# Exploring a minibinder's interface with YgiN

Our target is the quinol monooxygenase YgiN from Microbulbifer. The site we are looking at spans helix, loop and strand, and mixes nonpolar side chains with charged ones.

Target sequence: MDGYTVSVVFEANNDQVEEMEEVVKDVYLPSIRESGMREYRWYRSRQNPNTFLLFMTWDSQAAFQAHVNTPHIQKAEADFVSKGILVKPAPESYWQYIKP

Starting minibinder, 94 residues: MSISEIVNKLIDEALEKGGGKITVDELIEAAKKLIDYYKKNGISPKERAAKNLEVMLKDLKEQYAMGEINQRQLKLYAAYIRHLAKLLEEIAAQ

In silico complex, binder last:
């Protein structure tokens, strides 16, 4: 099965990059241990030091939905809002595998 | 009513009316009330909260024009608008 791939771009406020890095640390290990996780990688933009990319693939859309509902993701989303970490809500994009 | 209460009421009523769903137009209305509020209260557009509000509104409109925005993302915008309302209200009170 092709899996369910999602990318998320996070733009941290200038003085919140360290807070964003702490969120990345807090969610990484719990996320890679989730059932249905295939790929879960964080990246920093080479062009903009405040920009983070999360690229992930799950066994299914249902597995992705379960990921979103975990306590560690719910906490991260609450922290984004309450601590003002992000410039704006992080846009999500959904991808389909293309087998050449 | 405070701007936080106005914004929260707008979003709460929209979610109730929409059966737990909210529209882009309802979020834009709430964001515009915040823009009017910070301008009326003399808050600089260079304040982080005001700047982030303008950036967020532009982004929301762009996402909507592309037709690729879902309810999960709309609810994230709603939460962020509530947060900005609280911050702008606090700044205006200083």
């Amino acid at each position: 099965m092709d899996g369910y791939t999602v990318s998320v771009v996070f733009e941290a406020n200038n003085d919140q990059v360290e807070e964003m890095e702490e969120v990345v640390k807090d969610v990484y290990l719990p996320s890679i241990r989730e059932s249905g996780m295939r790929e879960y990688r964080w990246y920093r933009s080479r062009q903009n030091p405040n920009t983070f990319l999360l690229f992930m693939t799950w066994d299914s859309q249902a597995a992705f939905q379960a990921h979103v509902n975990t306590p560690h993701i719910q906490k991260a989303e609450a922290d984004f809002v309450s601590k003002g970490i992000l410039v704006k809500p992080a846009p999500e994009s959904y991808w389909q595998y293309i087998k050449p | 009513m405070s701007i936080s209460e106005i914004v929260n009421k707008l979003i709460d009523e929209a979610l109730e009316k929409g059966g737990g769903k909210i529209t882009v137009d309802e979020l834009i209305e709430a964001a515009k009330k915040l823009i009017d509020y910070y301008k009326k209260n003399g808050i600089s557009p260079k304040e982080r909260a005001a700047k982030n509000l303008e950036v967020m509104l532009k982004d929301l409109k762009e996402q909507y024009a592309m037709g690729e925005i879902n309810q999960r993302q709309l609810k994230l915008y709603a939460a962020y608008i509530r947060h900005l309302a609280k911050l702008l209200e606090e700044i205006a009170a200083q």

All structures and binding effects here are predicted by computation, and none is measured.

At the outset, the binder's helix 3 forms salt bridges from Arg48 to target Asp15 and from Asp59 to target Lys88. On its helix 4, Arg72 pairs with target Glu77 and Glu92, while Tyr77 and Tyr80 lie against target Pro89. Every replacement is in the binder, and we compare each mutant with the reference, meaning the best design so far.

## L76I

L76I leaves predicted binding essentially unchanged. Leu76, on helix 4, only grazes target Glu77 and Pro89. Isoleucine settles against that proline, as does binder Met56, but the closer fit brings no clear benefit. We keep the starting design.

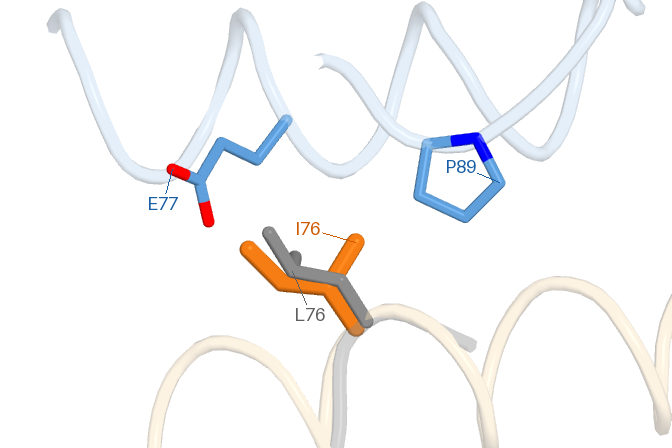
L76I, with the old side chain in gray, the new one in orange, and target Glu77 and Pro89 in blue. Only one of the repeated predictions is pictured each time, with dashes for its possible hydrogen bonds; a bond that most other predictions lack is treated as absent in the text.

## L76F

The predicted effect of L76F is neutral. The ring rests against target Glu77, yet extra bulk here seems to offer little, so leucine stays.

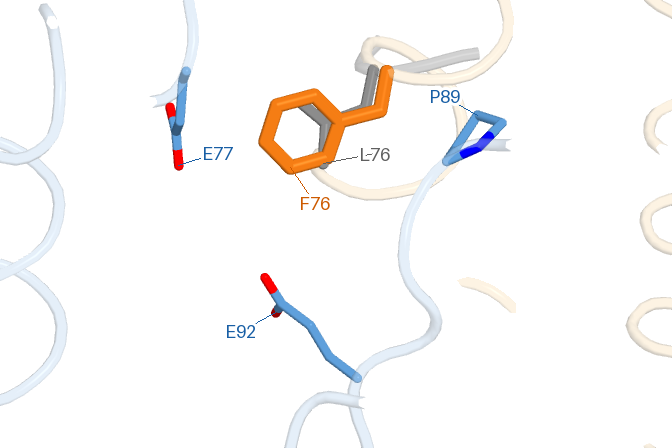
L76F beside target Glu77, Pro89 and Glu92.

## M56D, R72Q and L76F

Combining M56D, R72Q and L76F gives a large predicted loss, with no reliable binding pose. Glutamine lacks the charge that pairs Arg72 with the target's glutamates, and aspartate puts a charge where Met56 brushes target Lys88 and Pro89. Either could be responsible, since L76F alone is tolerated.

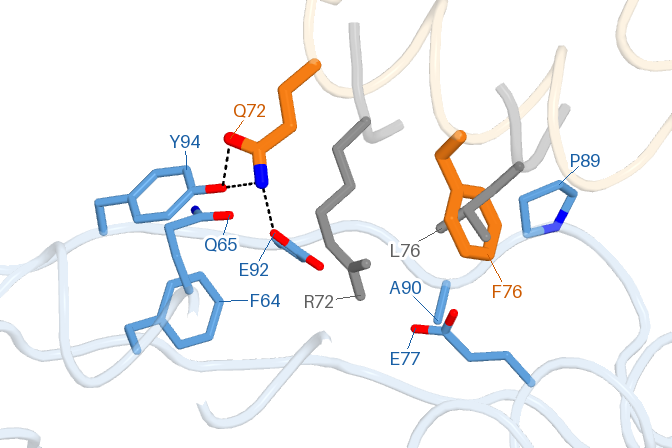
R72Q and L76F among target residues including Glu77, Pro89 and Glu92.

## R72S

R72S is computed to be strongly unfavorable. In the reference, Arg72 leans on target Val68 and bridges target Glu77 and Glu92, whereas the mutant cannot be placed with confidence. Serine probably has neither the reach nor the charge for this acidic patch.

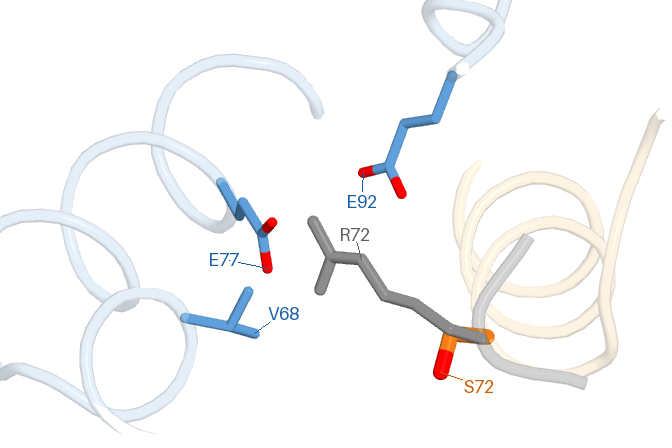
R72S overlaid on the reference pose, with target Val68, Glu77 and Glu92.

## L76R

With L76R, predicted binding stays about level. The new arginine forms salt bridges to target Glu77 and Glu92. Meanwhile, binder Arg72 gives up target Val68 and Glu77 for target Phe64 and Tyr94. The arginines may be competing for one patch, so that contacts are traded without net benefit. The reference stands.

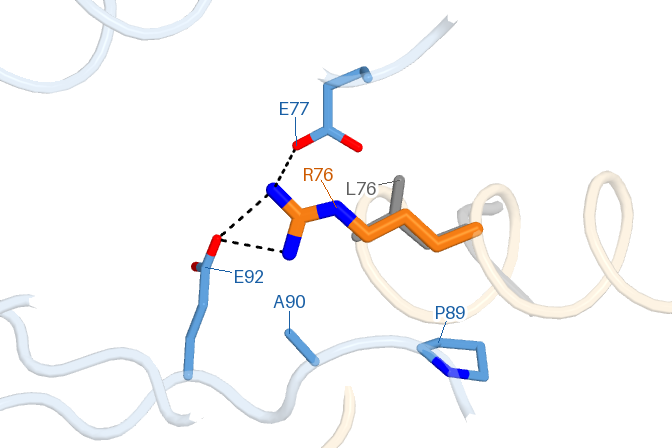
L76R with target Glu77, Pro89, Ala90 and Glu92.

## M56Q

The predicted effect of M56Q is strongly negative. Met56, on helix 3, makes only glancing contact with target Lys88 and Pro89, yet the mutant has no dependable pose. Such light contact hardly explains the result, though this spot may need a nonpolar side chain.

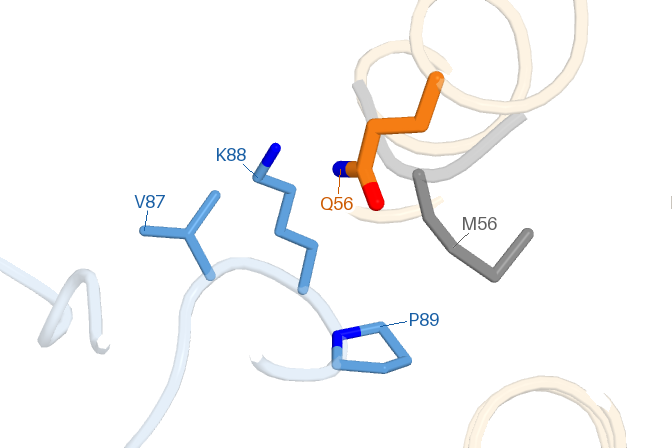
M56Q overlaid on the reference pose, near target Val87, Lys88 and Pro89.

## Q63N, N70M and L76R

Together, Q63N, N70M and L76R produce a predicted loss, and the pose becomes uncertain. Gln63 only skims target Pro91, but Asn70, in a binder loop, makes a hydrogen bond to target Tyr94 that methionine is unlikely to keep. That is a plausible cause, although this mutant does not isolate it.

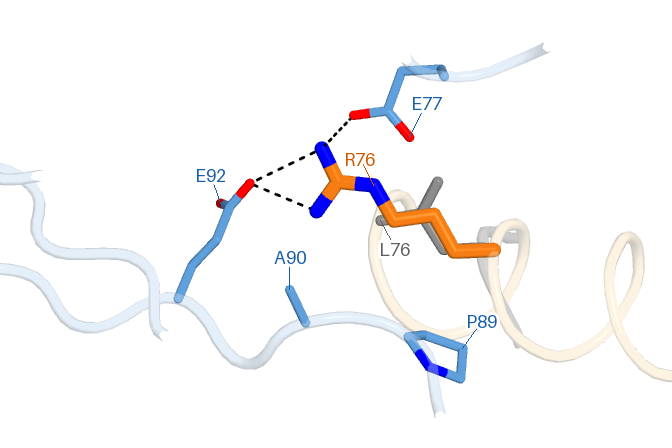
L76R in the combined mutant, with target Glu77, Pro89, Ala90 and Glu92.

## Q73F, Y77I and H83S

The set Q73F, Y77I and H83S is computed to be unfavorable. In the reference, Gln73 and His83 hydrogen-bond to the backbone of target Glu92 and Val81, respectively, and Tyr77 covers target Pro89. No convincing pose emerges, perhaps because support is disturbed all along helix 4.

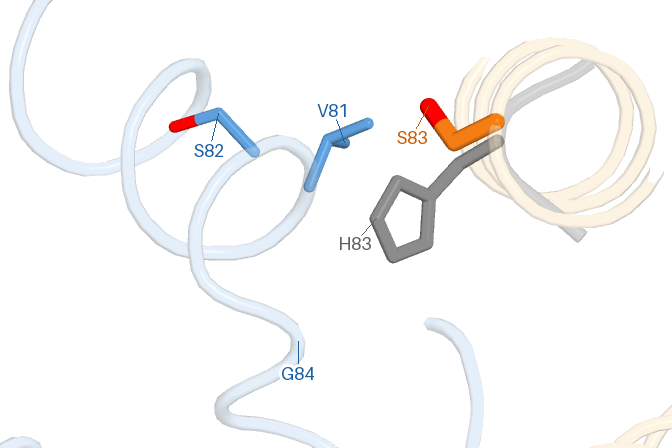
H83S overlaid on the reference pose, with target Val81, Ser82 and Gly84.

## V55T, Y77R and A79E

V55T, Y77R and A79E bring a large predicted loss and leave the binder's placement unresolved. The original residues lie near target Val87, Pro89 and Val81, respectively. Polar or charged groups probably suit that nonpolar surface poorly, but we cannot single out one replacement.

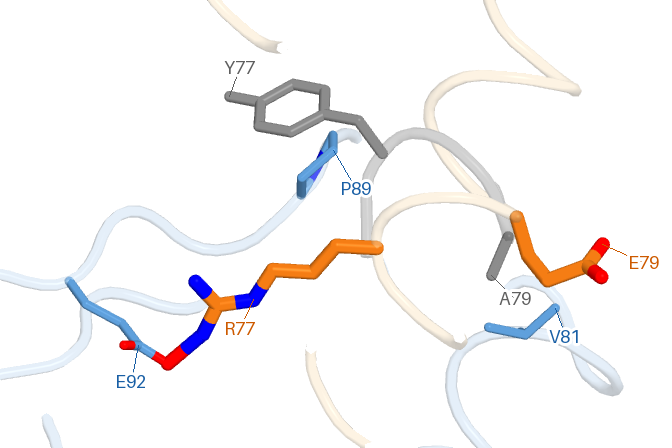
Y77R and A79E with target Val81, Pro89 and Glu92.

## Y80F

For Y80F, the predicted effect is positive. Tyr80, on helix 4, hydrogen-bonds to the backbone of target Leu86 and Val87. Phenylalanine gives up those bonds, stays against target Lys88 and Pro89, and now nestles against target Val81 and Leu86. Losing the hydroxyl apparently lets the ring fit this nonpolar surface better. This mutant becomes the reference.

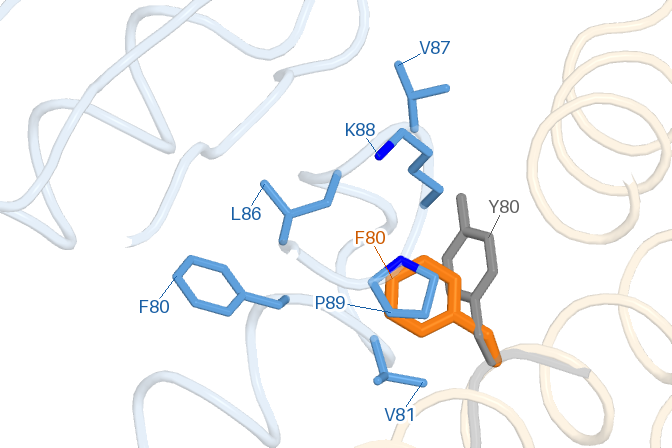
Y80F among target Phe80, Val81, Leu86, Val87, Lys88 and Pro89.

## V55T, Q63L and R72E

V55T, Q63L and R72E are together computed to be highly unfavorable, and no trustworthy pose remains. In the reference, Val55 touches target Val87 and Gln63 just reaches target Pro91. The likeliest cause, however, is the reversed charge at binder position 72, facing target Glu77 and Glu92.

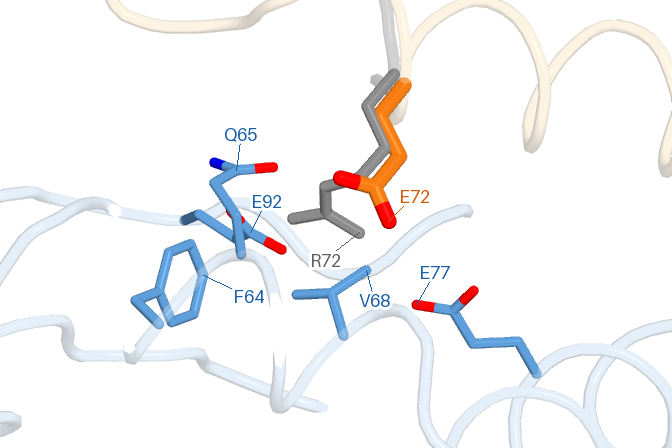
R72E overlaid on the reference pose, with target residues including Val68, Glu77 and Glu92.

## H83K

H83K yields a predicted gain. Both side chains lie against target Val81 and Ser82, but the backbone hydrogen bond moves from the valine to the serine. A flexible, positive lysine may be better matched to the carbonyls at the end of this target helix. We carry H83K forward with Y80F.

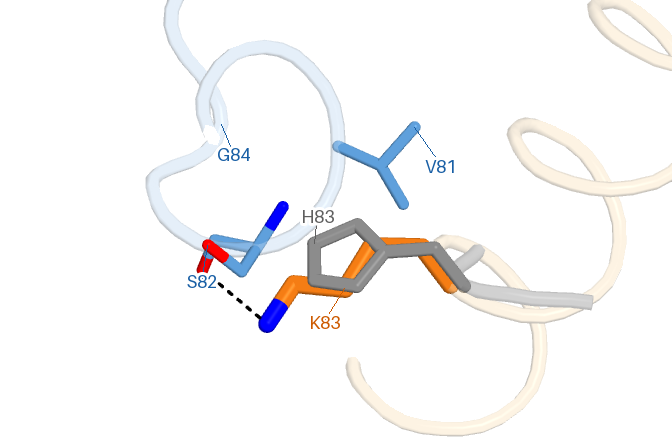
H83K next to target Val81, Ser82 and Gly84.

## R72F

R72F causes a large predicted loss, with the binding pose in doubt. Phenylalanine offers bulk but cannot form arginine's salt bridges to target Glu77 and Glu92. Taken with R72S, this suggests that filling the space is not enough without the positive charge.

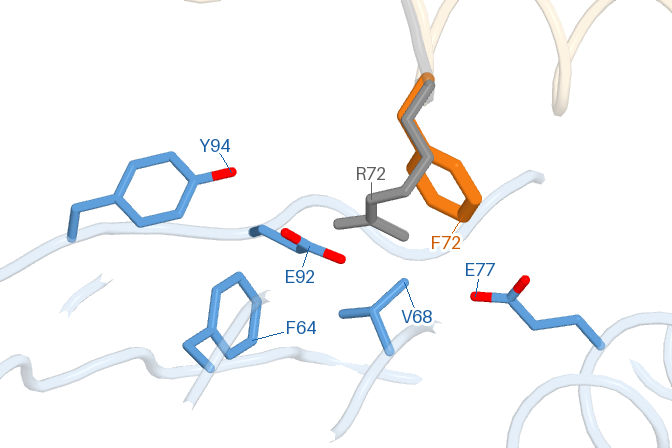
R72F overlaid on the reference pose, with target Phe64, Val68, Glu77, Glu92 and Tyr94.

## L34A, E47T and M66K

The combination L34A, E47T and M66K is computed to be favorable. These positions sit in helix 2, a loop and helix 3, and none has lasting contact with the target before or after. Elsewhere, binder Phe80 gains contact with the target's own Phe80. An indirect adjustment is possible, but the contacts do not reveal which replacement matters. All three enter the reference.

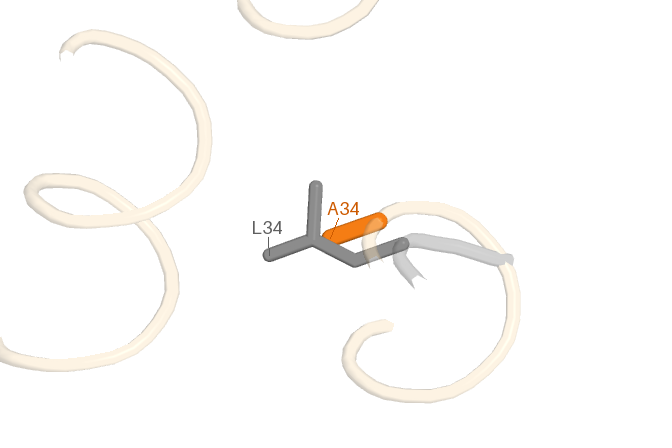
L34A, with no target residue near enough to be drawn.

## Y38K, I69V and L84R

With Y38K, I69V and L84R, the predicted effect is negative. Arg84 adds hydrogen bonds to the backbone of target Leu86 and Val87, where leucine has no persistent contact. Binder positions 38 and 69 remain off the interface. The contacts leave the loss unexplained, though the binder's own packing may suffer.

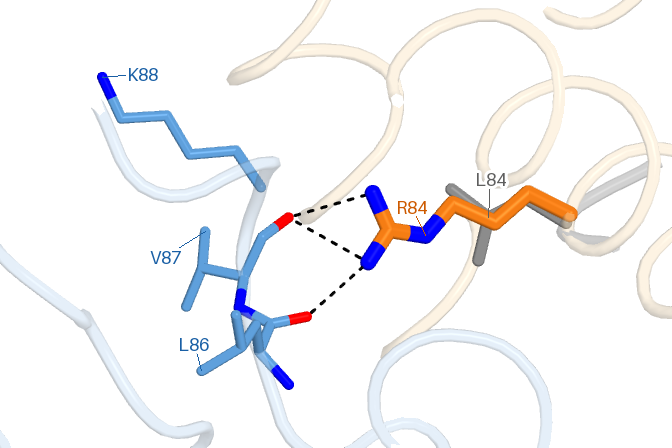
L84R with target Leu86, Val87 and Lys88.

## D59A

D59A results in a predicted loss. From helix 3, alanine still touches target Lys88, but aspartate's salt bridge is gone. The charge pairing appears to matter, and we keep Asp59.

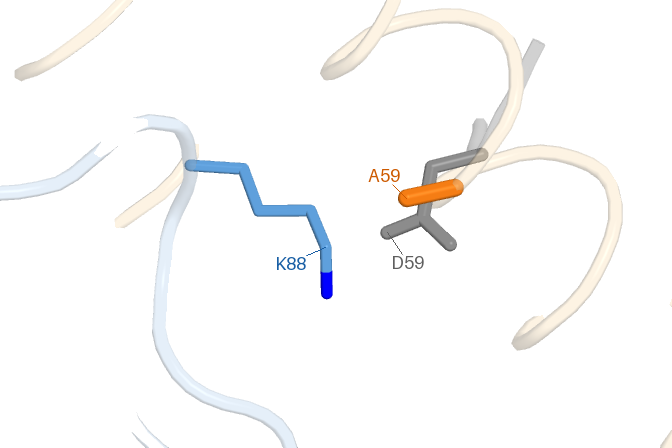
D59A opposite target Lys88.

## G67Y, R82K and K83L

G67Y, R82K and K83L have a strongly negative predicted effect. Binder positions 67 and 82 do not steadily engage the target in either form. Leu83 keeps contact with target Val81 but loses lysine's packing and hydrogen bond at target Ser82. That may contribute, as may replacing a loop glycine, and the reference is retained.

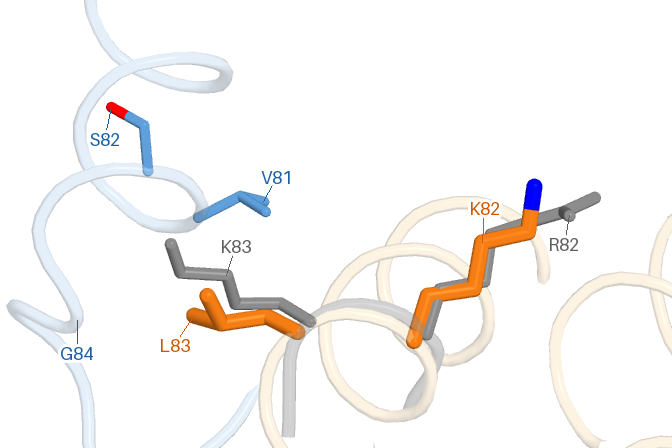
K83L and R82K with target Val81, Ser82 and Gly84.

## What the target wants from a binder

The best design overall carries L34A, E47T, M66K, Y80F and H83K. It shows a large predicted gain over the start, with a confidently modelled interface.

Final sequence: MSISEIVNKLIDEALEKGGGKITVDELIEAAKKAIDYYKKNGISPKTRAAKNLEVMLKDLKEQYAKGEINQRQLKLYAAFIRKLAKLLEEIAAQ

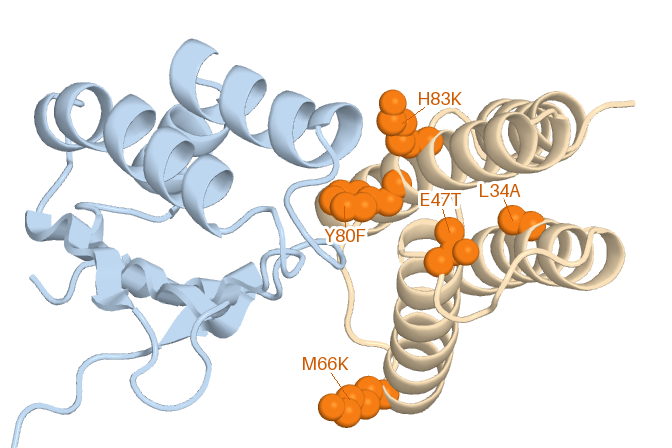
The final complex, with the target in pale blue, the binder in pale orange and the replaced side chains as orange spheres.

The predictions favor a nonpolar center flanked by matched charges. At the center, binder Phe80 meets target Phe80, Val81, Leu86, Lys88 and Pro89, supported by binder Val55, Met56, Leu76, Tyr77 and Ala79. Around it, they favor binder Arg72 facing target Glu77 and Glu92, binder Asp59 facing target Lys88, and binder Lys83 at the backbone of target Ser82. Binder Arg48 keeps its salt bridge to target Asp15, although no mutant tests it.

The predictions argue against removing the charge at binder position 72 or 59, making position 56 polar, or restoring the hydroxyl at position 80. Position 76 accepts quite different side chains without a predicted gain, a reminder that an added contact need not improve a design.